# Side-chain substitutions in a minibinder against an Xcc1710-like protein

The target is an Xcc1710-like domain-containing protein from a Pseudomonadota bacterium.

Target sequence: MKLHEHIQRHMNLVSRYGPAGIEVNGMNHARPLILAPGFIHADWIAGPEQLTPESLAPLWPLDPRVVLVGATGVAVAGLKSLRSFLATRQVALEVMDLGAACRTYNVLAQEERQVVALLFPS

Starting binder sequence: PPRTPEELAADARMRRLFQEILSPPEGVDEAEVMEDFKEAVRLLAALAQADSEEERREIRRRFLEVYERYKAKQ

Here is the predicted structure of the unmutated complex.
């Protein structure tokens, strides 16, 4: 007997994104979000200007190999410094618009990759 | 060992083309390009995890094939 696809995976996926925010597990998130297949941190930071190596502390137990930053129409502070910091831990940083990040995240999560997305709603 | 400017530029070119696949222009039928999109995402992840320039060159070569298939559907 095969389980339903969602039941077998038990993973966070983005179901919708747009100007109002990012929907995961039936909940809309209008603030910056850390998202991984088995982890969601919705009370993370107030905005993209607060992204620092210190704010990434919740990521390390997740053991990511790739971190996605998704933002459209907003400046995300310190991306060069963040890329350099993540490189010292052998973690790649990929930066793209919000929609691209949500779609890329869903593919990687469903293929059981060690991905974490840092998503910044408008 | 430090990566050369040419090697870094090659990765940057792939990332620029990758953004086109991730954010297709209006009028592109997403169902027609879904497998190209998924393959492009797999290659991005592979590039991020690659441990040698030989491996990165093969990933970039494979990506160009995917990108050309994607463009042919426009």
């Amino acid at each position: 007997m095969k389980l339903h696809e969602h039941i077998q995976r038990h993973m966070n996926l983005v179901s919708r994104y747009g100007p109002a925010g990012i929907e995961v597990n039936g909940m809309n998130h209008a603030r910056p979000l850390i998202l991984a297949p088995g982890f969601i941190h919705a009370d993370w930071i107030a905005g993209p200007e607060q992204l620092t190596p210190e704010s990434l502390a919740p990521l390390w137990p997740l053991d990511p190999r790739v971190v996605l930053v998704g933002a459209t129409g907003v400046a995300v502070a310190g991306l060069k410094s963040l890329r350099s910091f993540l490189a010292t831990r052998q973690v790649a940083l990929e930066v793209m618009d919000l929609g691209a990040a949500c779609r890329t995240y869903n593919v990687l999560a469903q293929e059981e990759r060690q991905v974490v997305a840092l998503l910044f709603p408008s | 060992p430090p990566r050369t400017p040419e090697e870094l530029a090659a990765d940057a070119r792939m990332r620029r083309l990758f953004q086109e696949i991730l954010s297709p222009p209006e009028g592109v039928d997403e169902a027609e390009v879904m497998e190209d999109f998924k393959e492009a995402v797999r290659l991005l992840a592979a590039l991020a995890q690659a441990d040698s320039e030989e491996e990165r060159r093969e990933i970039r070569r494979r990506f160009l094939e995917v990108y050309e298939r994607y463009k042919a559907k426009q």

Every statement about binding rests on a prediction of the interface, so structures and outcomes alike are computed rather than measured.

## 1. R15M + S23V

The double substitution R15M + S23V ranks far worse than the starting design, which serves as the reference until a variant betters it. In the reference, binder R15 in helix 1 forms a salt bridge with target E94, and binder S23 in the following loop hydrogen-bonds to target D97. Neither new side chain can bond to a carboxylate in this way, and the variant cannot be placed reliably on the target. Either loss, or both, could be responsible.

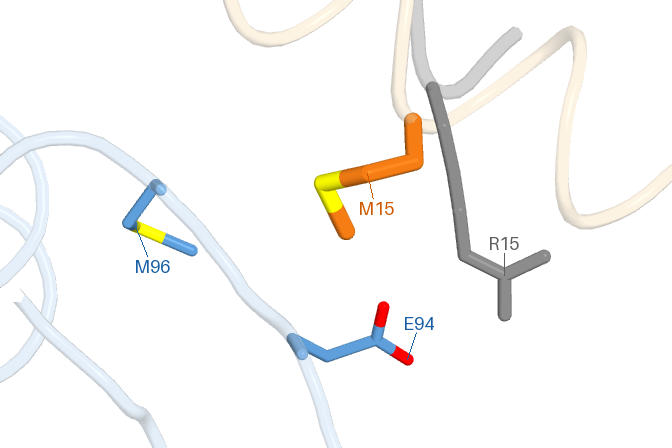
R15M near target E94 and M96, with the old side chain in gray, the new one in orange and target residues in blue. Here and below, any dashes link polar atoms that lie close in one sampled model; the discussion ignores those that don't recur across predictions.

## 2. F63M

F63M, in helix 3, reduces predicted binding. Neither side chain makes lasting contact with the target. Elsewhere, binder A48 gains a contact with target A92, while binder L22 loses one with target A100. An indirect effect through the binder's own packing is possible, but the contacts do not settle the cause.

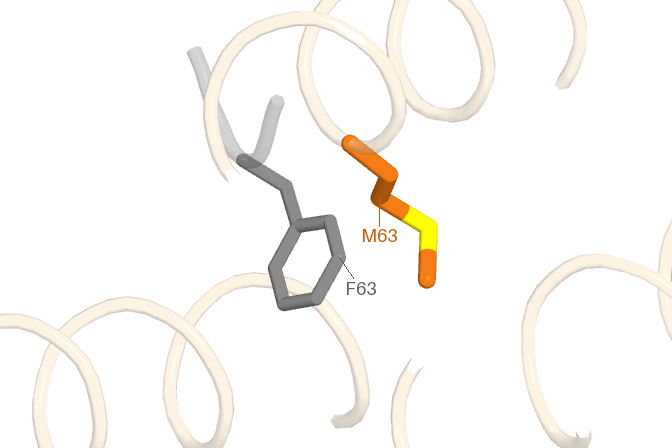
F63M, with no target residue near enough to be drawn.

## 3. R42F

The R42F variant is a poorer predicted binder than the reference. In helix 2, binder R42 lies against target E111 and pairs with its charge. Phenylalanine gives up both interactions and rests against target R113 instead, apparently an inadequate exchange for the salt bridge.

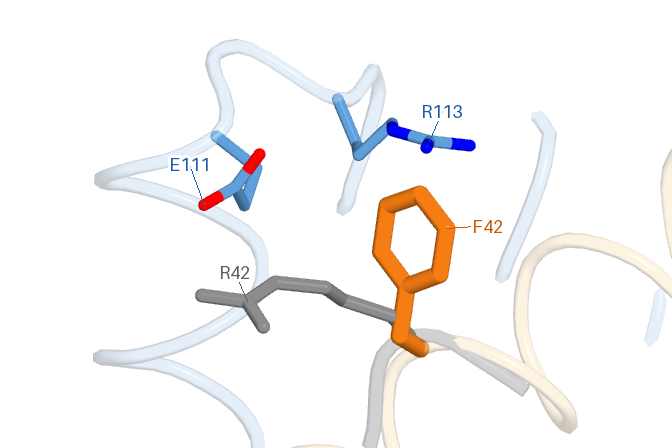
R42F beside target E111 and R113.

## 4. L22W + S23T

L22W + S23T ranks better and becomes the reference. At the end of helix 1, leucine contacts target M96 and A100; tryptophan covers target G99, A100 and R103 and keeps the backbone hydrogen bond to R103. Threonine loses the serine's hydrogen bond to target D97.

Binder E30 also gains a salt bridge with target R103, and binder A48 meets target E94, while packing lapses between binder R15 and target E94 and between binder Q49 and target R65. Fuller engagement of the target helix may explain the gain, although neither substitution can be credited alone.

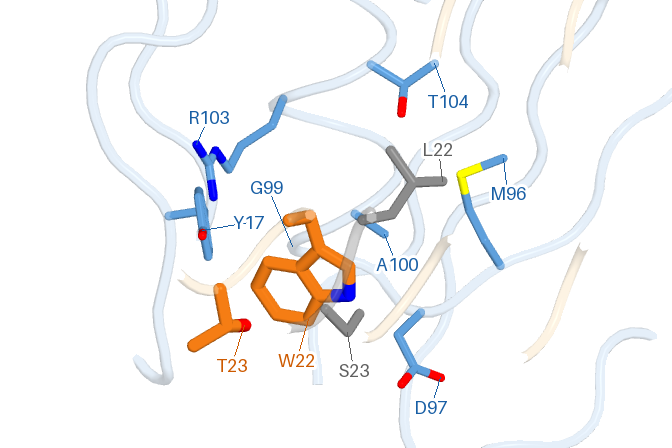
L22W + S23T among target Y17, M96, D97, G99, A100, R103 and T104.

## 5. E30Y

E30Y is predicted to be very harmful. Binder E30, in helix 2, supplies the newly acquired salt bridge to target R103. A neutral tyrosine cannot reproduce that charge pair, which may be why the variant has no dependable modelled position on the target.

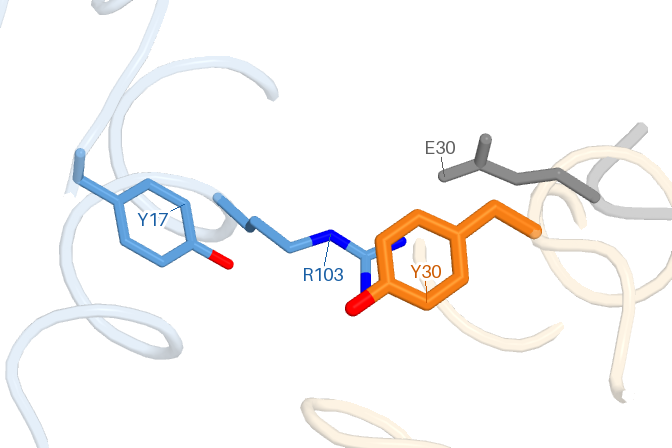
E30Y laid onto the reference pose, near target Y17 and R103.

## 6. F37N

With F37N, predicted binding is greatly reduced. The phenylalanine in helix 2 lies against target R103 and V107, whereas asparagine maintains no contact. Binder W22 also loses target G99, although binder F18 gains target M96. A small amide is probably a poor replacement for a ring that can cover valine and the aliphatic stem of arginine.

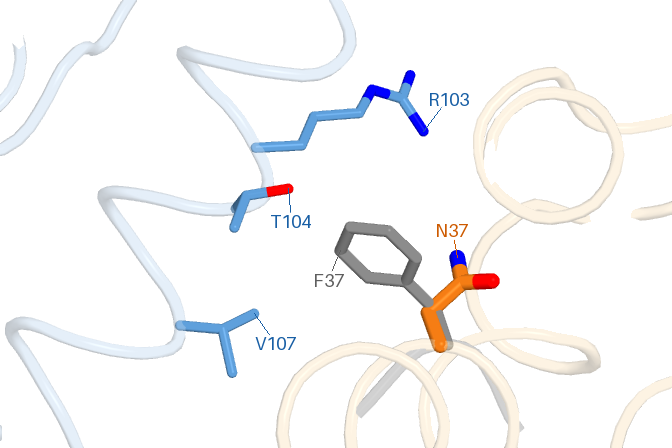
F37N opposite target R103, T104 and V107.

## 7. Q19R

Q19R, in helix 1, ranks worse. Glutamine rests against target M96, while arginine only grazes target V95. Binder R15, F18 and W22 gain packing with target E94, M96 and D97, respectively, and binder A48 loses target E94. The new contacts apparently fail to compensate for a longer, charged side chain that fits poorly here.

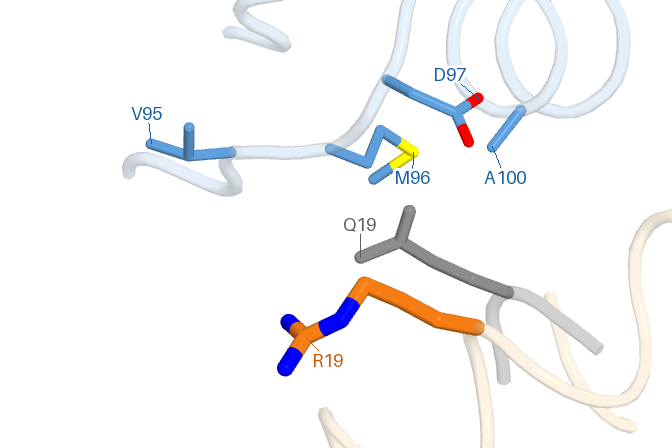
Q19R near target V95, M96, D97 and A100.

## 8. R15E

The charge reversal R15E gives a much poorer predicted binder. Binder R15 forms a salt bridge with target E94 but also sits near the like charge of target R83. Glutamate would relieve that repulsion at the cost of setting one carboxylate against another, and no convincing complex emerges. Pairing with target E94 seems to matter more, consistent with trial 1.

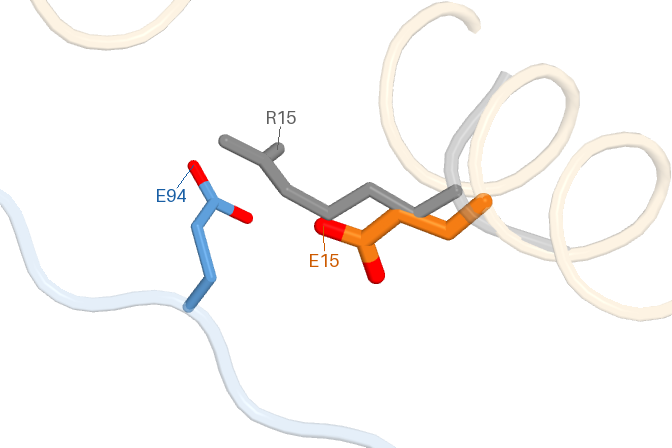
R15E superimposed on the reference pose, beside target E94.

## 9. R42M

Predicted binding is reduced by R42M. Methionine stays in contact with target E111 and also reaches target R113, but it cannot form the arginine's salt bridge. The bridge between binder E30 and target R103 disappears as well, while binder F18 gains target M96. Together with R42F, this suggests that nonpolar contact does not replace positive charge at this position.

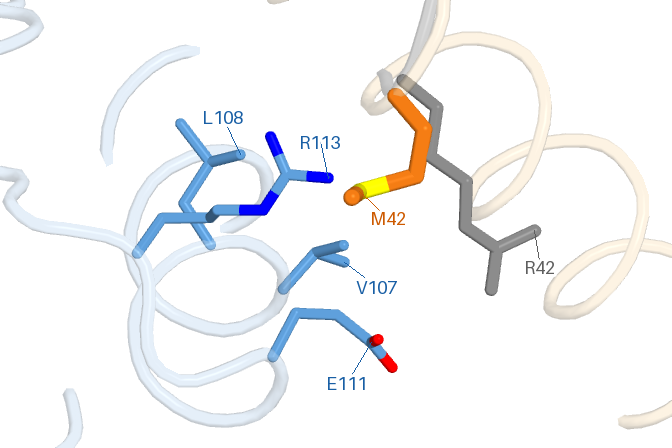
R42M with target V107, L108, E111 and R113.

## 10. A48R

A48R ranks far worse than the reference. The alanine in helix 2 sits against target E94; with arginine, the binder's placement becomes uncertain. A nearby acid does not guarantee a salt bridge, and the site may lack room for a long, charged side chain.

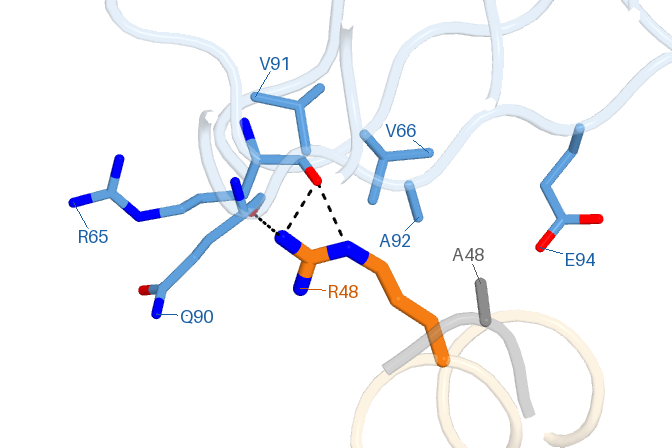
A48R near target R65, V66, Q90, V91, A92 and E94.

## 11. W22D + V41R

Together, W22D + V41R are predicted to be severely harmful. In the reference, binder W22 covers target G99, A100 and R103, and binder V41 in helix 2 nestles among target T104, V107 and L108. The variant finds no well-defined binding arrangement. Both substitutions put charge onto largely nonpolar contacts, where shedding water is likely to be costly, but their effects cannot be separated.

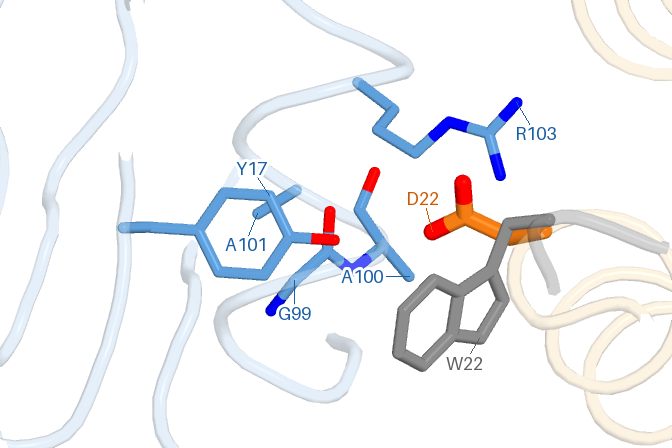
W22D laid onto the reference pose, among target Y17, G99, A100, A101 and R103.

## 12. A45L

A45L improves predicted binding and is carried forward into the reference. The alanine in helix 2 only brushes target L108 and R113. Leucine makes full contact with both and extends to target V66 on a strand, while binder F18 gains target M96. The larger aliphatic group appears to fill a mostly hydrophobic space that a methyl group leaves open.

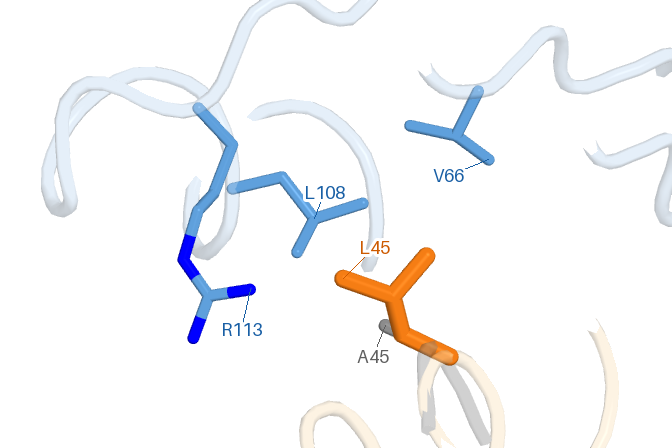
A45L beside target V66, L108 and R113.

## 13. K38L

K38L makes the design a far poorer predicted binder. Binder K38, in helix 2, lies along target V107, and the leucine variant cannot be positioned with confidence. That contact does not explain so large an effect, since leucine should also suit a valine neighbor. The reach, flexibility or charge of lysine may matter.

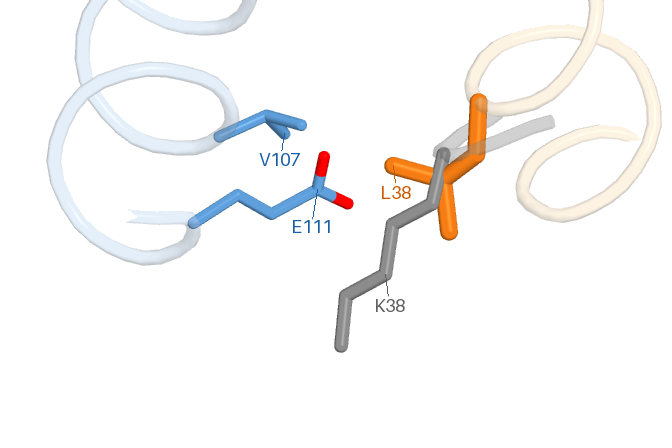
K38L near target V107 and E111.

## 14. W22M

W22M ranks better, and the variant takes over as the reference. Methionine gives up target G99 but retains target A100 and R103, with a backbone hydrogen bond to the latter. Binder F18, T23 and P24 gain contacts with target T104, A100 and R103, respectively. Packing is lost between binder Q19, F37 and A48 and their respective target partners M96, V107 and E94.

A slimmer, flexible side chain may let the end of helix 1 and the adjoining loop settle more closely against the target helix.

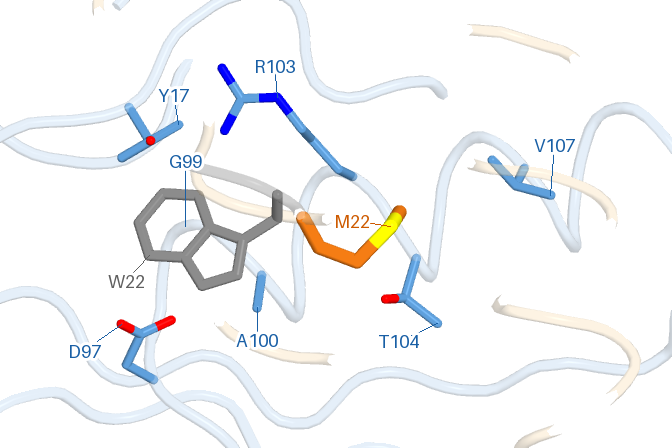
W22M among target Y17, D97, G99, A100, R103, T104 and V107.

## 15. E30W

E30W is predicted to be harmful. Tryptophan lies against target R103, preserving contact but removing the glutamate's salt bridge. Both aromatic residues tried here rank below glutamate, which points to charge complementarity as the useful property.

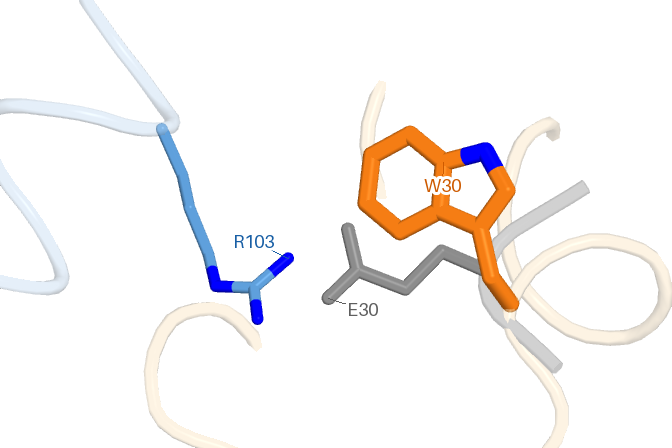
E30W beside target R103.

## 16. L44N

L44N, in helix 2, lowers predicted binding. Leucine rests against target E94, which asparagine scarcely reaches. The salt bridge from binder R15 to target E94 is lost too, as is the contact of binder L45 with target L108. Leucine may therefore support the interactions around it, even though its own partner is charged.

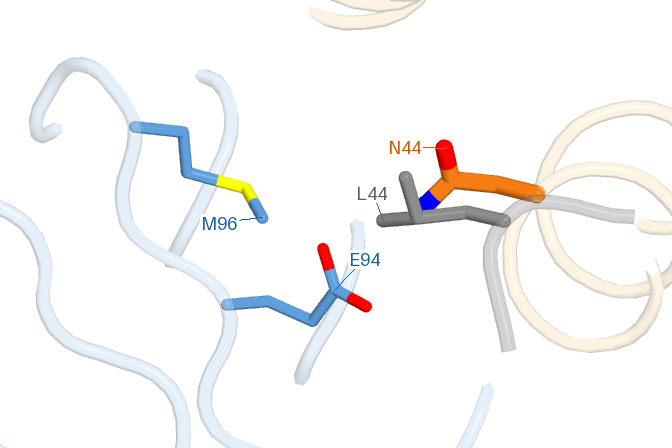
L44N near target E94 and M96.

## 17. Q49E

Q49E leaves predicted binding essentially unchanged and is not carried forward. Neither glutamine nor glutamate at this helix 2 position has a persistent partner on the target, which probably explains why the added charge is tolerated.

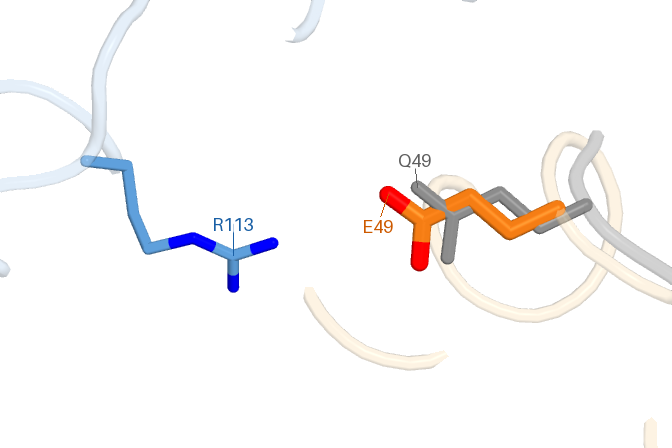
Q49E with target R113.

## 18. F18W

The F18W variant ranks far worse. In helix 1, both rings contact target M96 and T104, and the only other difference is that binder R42 no longer lies near the like charge of target R113. These contacts do not account for the result, although the larger indole might strain a close fit.

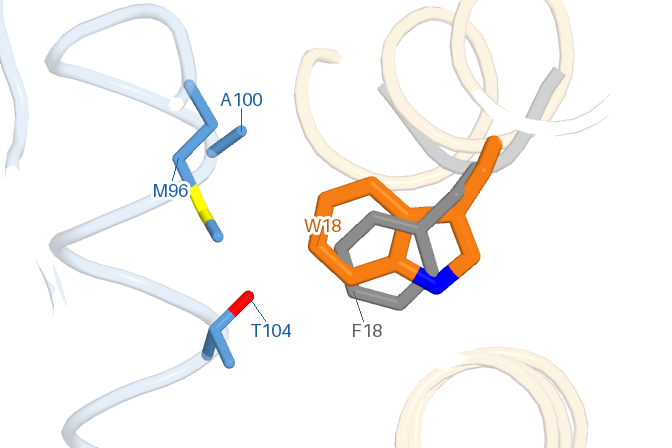
F18W opposite target M96, A100 and T104.

## The resulting design and the target's preferences

The best design is the variant from trial 14. It ranks far better than the starting binder and differs from it by L22M + S23T + A45L.

Final binder sequence: PPRTPEELAADARMRRLFQEIMTPPEGVDEAEVMEDFKEAVRLLLALAQADSEEERREIRRRFLEVYERYKAKQ

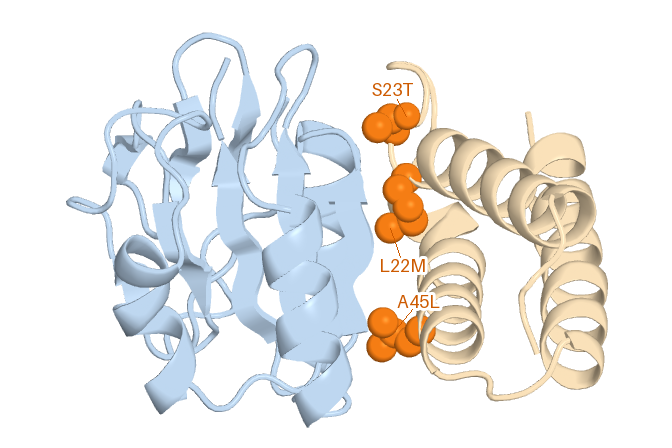
The final complex, with the target in pale blue, the binder in pale orange and the side chains that differ from the start as orange spheres.

The predictions favor a nonpolar center laid against the target helix from G99 to E111 and its neighboring strands. In the confidently modelled final interface, binder F18 covers target M96 and T104, and binder M22 meets target A100 and R103. Binder V41 sits among target T104, V107 and L108, binder L44 against target E94, and binder L45 between target V66 and L108. Fit appears to count for more than bulk: leucine outranks alanine at position 45, but phenylalanine at 18 and methionine at 22 both outrank tryptophan.

Around this center, the predictions favor three salt bridges, from binder R15, E30 and R42 to target E94, R103 and E111, respectively. They also favor keeping binder Q19, which hydrogen-bonds to the backbone of target D97, and binder K38 against target V107. Binder T23 and P24 add loop contacts with the target helix. Phenylalanine is preferred to asparagine at binder position 37, although it has no steady target contact in the final model.

The changes to avoid, by these predictions, are neutralizing or reversing the salt-bridging charges, replacing binder F37 or L44 with a small amide, putting arginine at binder position 19 or 48, and introducing charge at binder positions 22 and 41 together.